# Side-chain choices in a minibinder against an amidase domain protein

The target is an amidase domain protein from Eubacteriales, and the sequence shown may be a single domain of it.

Target sequence: MLIESGYDRVRAVSYALKWALSRNPRYYDFENIGGDCTNFVSQCLYAGCRVMNYSGDDGWYYISPDDRAPAWTGVEFLNRFLLTNEGPAVYAETVELSQLRPGDVIQLRNGEGRLYHTMLVSYIFYPGTPESIFTCSHTYDARNRRLSSYDYAEAVGIRIIGSRREI

Starting minibinder, 88 residues: MKQFSQEEIVIHILAAAQGVVNMLSKNGLASKELVAAFLDAFEADDHDKLLELTIKQLKKMTKAQKEQAIQESDDKQGVKDFMERYGF

Predicted structure:
Amino acid sequence: MLIESGYDRVRAVSYALKWALSRNPRYYDFENIGGDCTNFVSQCLYAGCRVMNYSGDDGWYYISPDDRAPAWTGVEFLNRFLLTNEGPAVYAETVELSQLRPGDVIQLRNGEGRLYHTMLVSYIFYPGTPESIFTCSHTYDARNRRLSSYDYAEAVGIRIIGSRREI
Amino acid sequence: MKQFSQEEIVIHILAAAQGVVNMLSKNGLASKELVAAFLDAFEADDHDKLLELTIKQLKKMTKAQKEQAIQESDDKQGVKDFMERYGF
């Protein structure tokens, strides 16, 4: 039986601020084998929900470098997981950038239409435009970097709605 | 007086700066230059500059404005802890 268990945005952002410029030794550093951006954001989301989804290739979990879901480390896989998850852990919807909150996710799309980067929203200043939205990310490491400082064709806003857990 | 780690003190500075800038901006009390100074310091990870800017603005605020700054932060307790630490 699944119940709503919420998403602690303060914990997610605190994790992001702590680890944006370093690496949590409980997790492998994927920087040199495809990038660490999604692994980092997955850790932030987990800090905010404390639940993983162990549904195999369709899940979102990390046990070890060799035993993890594609969505834990893959930009496109995380996008699909967040937007389609009806099981345990976080779930989300796309929103306009003006509707983002700290602890939400932004993914960047290049001119070829490919999602290539995943970031955690750390701070938003009024009125919530790319010039006033700040993010944390890995590969390359950034703590409180302005969204407008990235080069992208599209910034996709992903609002974390909540999380679910089994009882 | 509560004891906070250096990391927690930084988080309180960020929370307070956010609340101050947002309150001033929503009320039309912040020049473009002041907002830019805060946002540039956030991007530069310049905690000393953020502290300086935040204290300077708080010294000018009424009690009601300080309460609004708390409400305009995503970490309201962090702003309260900041204000207690720095005498506001």

The site lies mainly on the target's strands, where aromatic Y123, F125 and F134 sit near positively charged R143 and R146, with Y126 on an adjoining loop. The binder faces it chiefly with helices 1 and 2.

All structures and outcomes here are predicted by computation, and none is measured in a laboratory. Each round is compared with the current lead, the best design so far. Residues belong to the binder unless marked as the target's.

## Round 1: L39V

Q: L39, on helix 2, rests against target F125, S132 and F134, and its backbone hydrogen-bonds to target R146. What does L39V do?

A: The modelled interface deteriorates, so leucine stays. Valine still reaches target F125 and F134 but loses the other contacts, while D74 gains a salt bridge to target R101. The shorter side chain probably fills this aromatic patch less well.

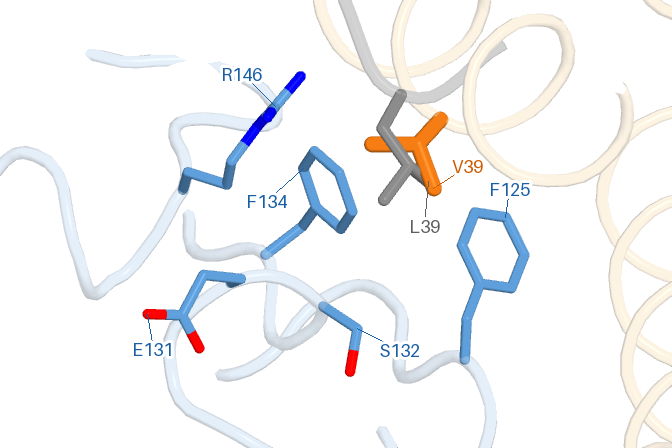
L39V, with the old side chain in gray, the new in orange, and target residues including F125, S132, F134 and R146 in blue. These views use one predicted model apiece and draw its polar contacts as dashes; the text counts only contacts that most of the models share.

## Round 2: K26Y+E43M

Q: K26, on helix 1, touches target Y126. E43, on helix 2, lies along target R146, forming a salt bridge and a hydrogen bond to its backbone. How does K26Y+E43M fare?

A: It is predicted to bind worse and is dropped. Y26 still touches target Y126. M43 meets target F134 instead of R146, and L39 and D40 also lose their bonds to that arginine. The missing charge is a plausible cause, though either substitution could contribute.

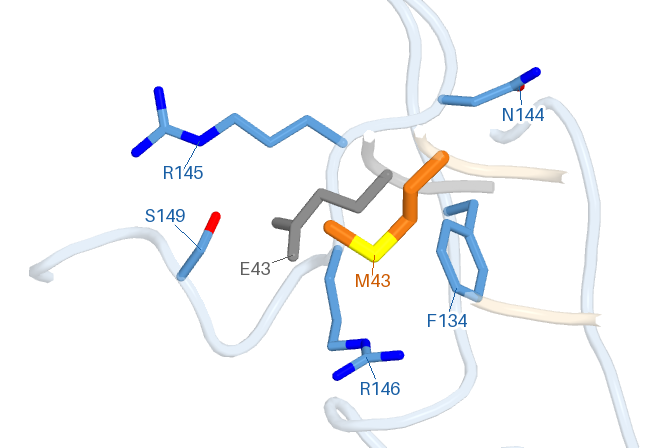
E43M beside target F134, R145 and R146.

## Round 3: D74S

Q: D74 sits in a loop, against target P102. What follows from D74S?

A: Predicted affinity increases, and D74S joins the current lead. Serine keeps the proline contact, while N22 gains contact with target F125 and a hydrogen bond to the backbone of target I124. A small neutral residue may suit a nonpolar neighbour better than a charge does, but the link to N22 is unclear.

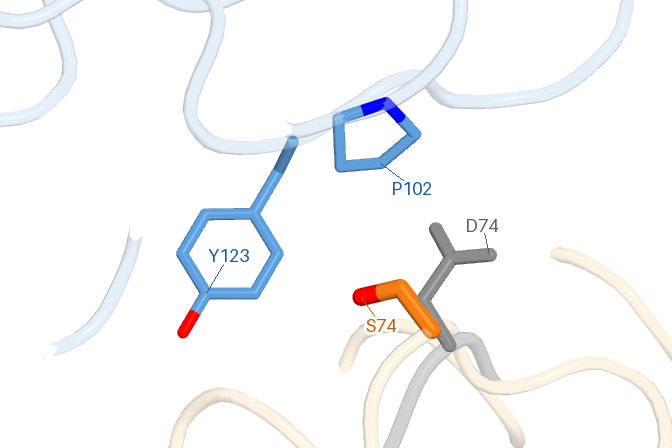
D74S with target P102 and Y123.

## Round 4: E43W

Q: In the current lead, E43 touches target F134 as well as bonding to target R146. What happens with E43W?

A: The variant underperforms in silico, and glutamate stays. Tryptophan spreads over target R145, R146 and S149 but forms neither the salt bridge nor the hydrogen bond. Its bulk apparently cannot replace the polar pairing.

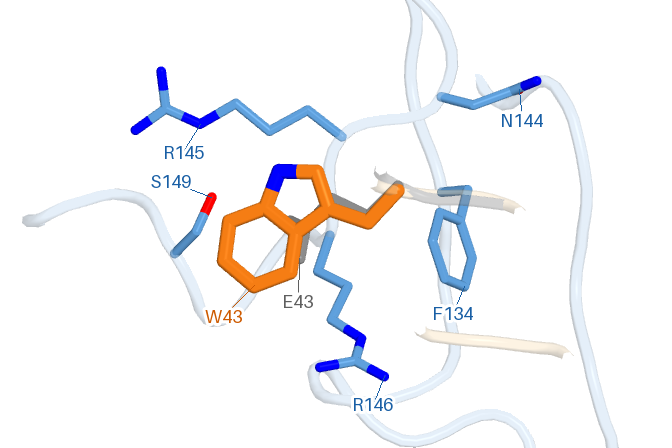
E43W near target F134, R145, R146 and S149.

## Round 5: S25A

Q: S25, on helix 1, leans on target Y126. What is the effect of S25A, which removes its hydroxyl?

A: Predicted binding is about the same, so serine remains. Alanine touches the same tyrosine, suggesting that the hydroxyl adds little.

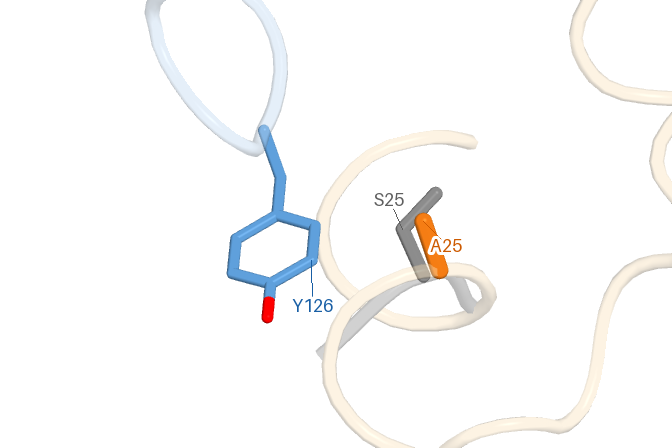
S25A next to target Y126.

## Round 6: E67K+K76P

Q: Neither E67 on helix 4 nor K76 on helix 5 has a steady contact with the target. What comes of E67K+K76P?

A: The design is roughly level by the score and is not carried forward. Neither new residue engages the target. That may be why a charge reversal and a proline, which often disturbs helices, together register so little.

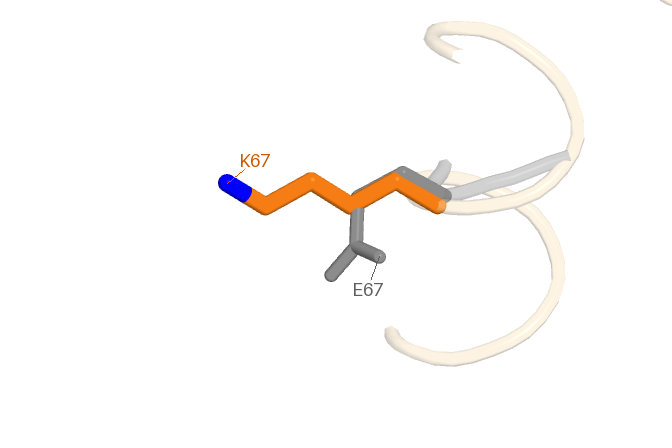
E67K, with no target residue close enough to be drawn.

## Round 7: D40W+H47W

Q: D40, on helix 2, forms a salt bridge with target R146, and H47, on helix 3, grazes target R143. How does D40W+H47W compare?

A: Predicted affinity hardly moves, and the current lead stands. Each tryptophan only brushes its arginine. L39 gains packing against target R146, while E43 loses its hydrogen bond to that residue's backbone and F42 leaves target N144. The D40 salt bridge looks dispensable, although gains and losses could be cancelling.

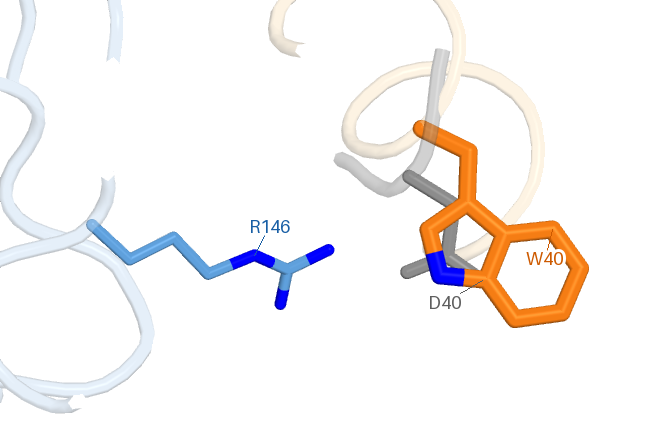
D40W beside target R146.

## Round 8: Q77E

Q: Q77, on helix 5, makes no lasting contact with the target. What does Q77E do?

A: The modelled interface is essentially unchanged, and glutamine is retained. Glutamate finds no partner either, so its charge is probably too remote to matter.

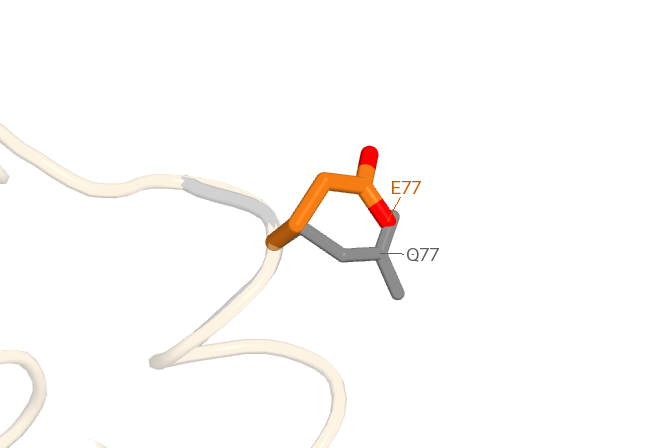
Q77E, with no target residue within drawing range.

## Round 9: L14E

Q: L14, on helix 1, makes nonpolar contact with target L17 and Y123. How does the design respond to L14E?

A: It is predicted to bind better and becomes the current lead. Glutamate gives up target L17 but stays against Y123, hydrogen-bonds to target Y123 and N144, and forms a salt bridge with target R143. F42 meanwhile loses contact with target N144. The gain likely comes from satisfying polar groups to which leucine cannot bond.

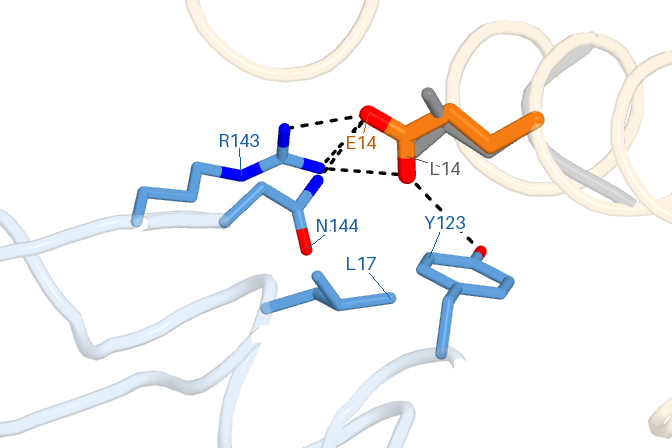
L14E among target L17, Y123, R143 and N144.

## Round 10: V21I+L39D

Q: V21, on helix 1, touches target F125. L39 covers target F125, S132 and F134, with its backbone bonded to target R146. What results from V21I+L39D?

A: Predicted affinity decreases sharply, and the pair is discarded. I21 keeps its contact. D39 forms a salt bridge with target R146 but abandons the aromatic patch, and E43 loses its hydrogen bond to that arginine's backbone. Lost hydrophobic packing is the likeliest cause, in keeping with L39V, though V21I is not tested alone.

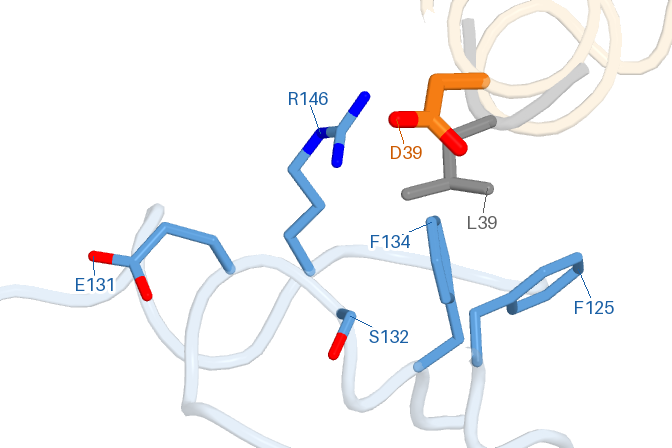
L39D with target F125, S132, F134 and R146.

## Round 11: Q18N+D45N

Q: Q18, on helix 1, lies against target Y123 and F125 and hydrogen-bonds to the backbone of target I124. Loop residue D45 has a salt bridge with target R143. What about Q18N+D45N?

A: The pair outperforms the current lead in silico, and both are carried forward. N18 preserves the glutamine's contacts, while N45 settles against target R143 and hydrogen-bonds to its side chain and backbone. F42 and E43 add packing, although N22 loses its bond to target I124 and D75 leaves target V10. A closer fit around target R143 may explain the gain, but neither substitution can be credited alone.

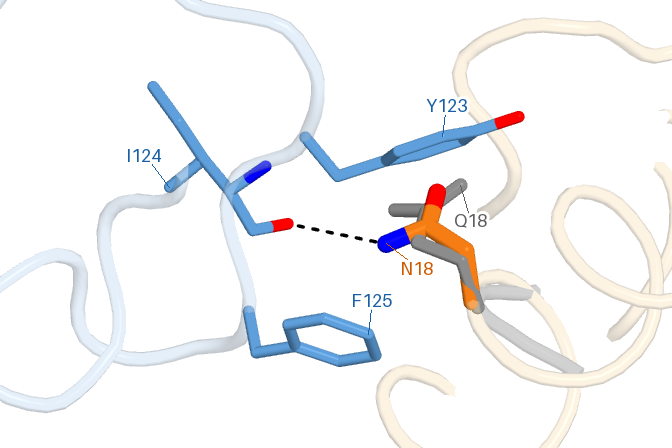
Q18N alongside target Y123, I124 and F125.

## Round 12: V10R

Q: The binder's V10, on helix 1, just skims target R143. What does V10R bring?

A: The two designs perform about equally in silico, so valine stays. R10 has no steady target contact, and a new salt bridge from E7 to target R143 yields no evident net benefit.

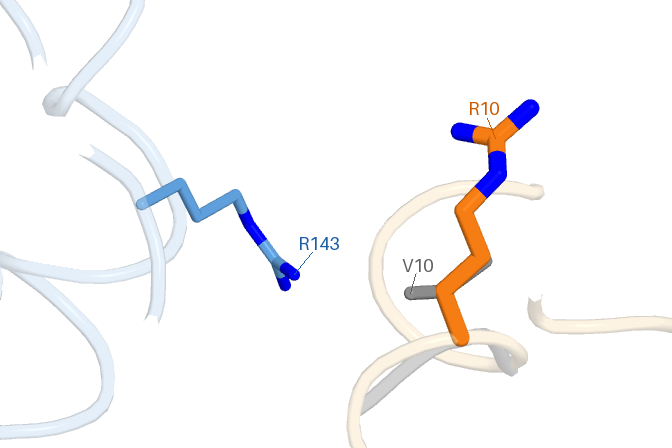
V10R near target R143.

## Round 13: E43Y

Q: E43 now touches target F134, R145 and R146, with its salt bridge and hydrogen bond in place. How does E43Y fare?

A: It is inferior by the score and is set aside. Tyrosine lies against target R145 and R146 without those polar bonds. As with methionine and tryptophan, losing the carboxylate seems to be the cost.

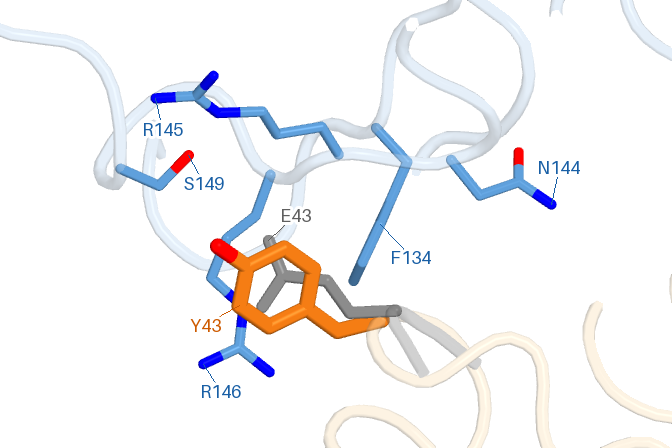
E43Y with target F134, R145 and R146.

## Round 14: E7T+N45V

Q: E7, on helix 1, has only a glancing contact with target K18, while N45 touches and hydrogen-bonds to target R143. What is the effect of E7T+N45V?

A: The modelled interface deteriorates, and neither substitution is kept. T7 has no steady partner, and V45 scarcely reaches the arginine. Valine's side chain cannot hydrogen-bond, which probably explains the decline, though E7T may share the blame.

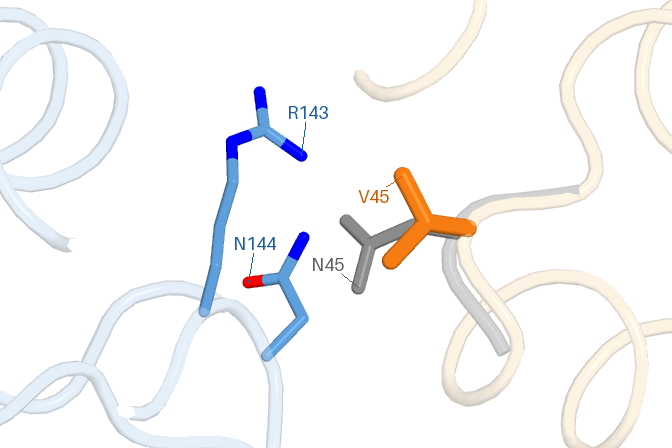
N45V beside target R143 and N144.

## Round 15: D40Q

Q: D40 still pairs its charge with target R146. What happens with D40Q?

A: Predicted affinity holds about steady, leaving the current lead in place. Glutamine only grazes the arginine. L39 loses its links to target S132 and R146, E43 leaves target R145, and N22 regains its bond to target I124. As in round 7, the charge at position 40 appears to count for little.

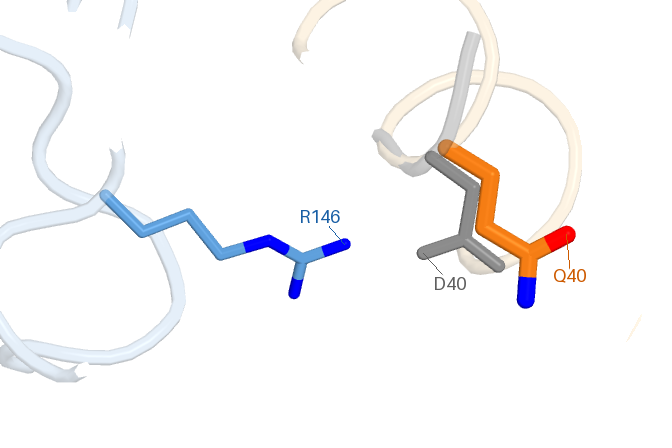
D40Q next to target R146.

## What this target wants

The best design is the lead from round 11, carrying L14E+Q18N+D45N+D74S. It is predicted to bind far better than the start, and its interface is modelled with confidence.

Final sequence: MKQFSQEEIVIHIEAAANGVVNMLSKNGLASKELVAAFLDAFEANDHDKLLELTIKQLKKMTKAQKEQAIQESSDKQGVKDFMERYGF

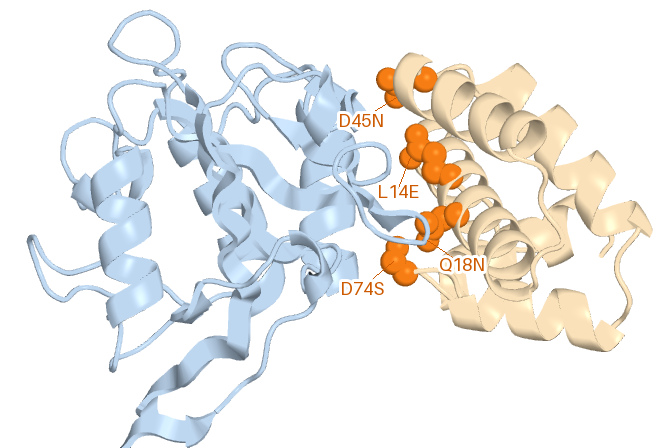
The final complex, with the target in pale blue, the binder in pale orange, and side chains that differ from the start as orange spheres.

The predictions favor a hydrophobic centre, with V21, L39 and F42 covering target Y123, F125 and F134 between them. Of these positions, 39 is the best tested, and it prefers leucine to a shorter or charged residue.

Around that centre, they favor well-placed polar groups: glutamate at 14 for target R143 and N144, and glutamate at 43 for target R146. Asparagines at 18 and 45, favored as a pair, bond to the target's backbone, and serine is preferred to aspartate at 74, beside target P102.

The changes to avoid are shrinking or charging L39, trading E43 for a bulky uncharged residue, and probably removing the amide at 45. The substitutions tried at 10, 25, 40 and 47, and those away from the interface, make little predicted difference. A salt bridge alone promises no gain here, since the favored acidic side chains also pack against the target and hydrogen-bond to it.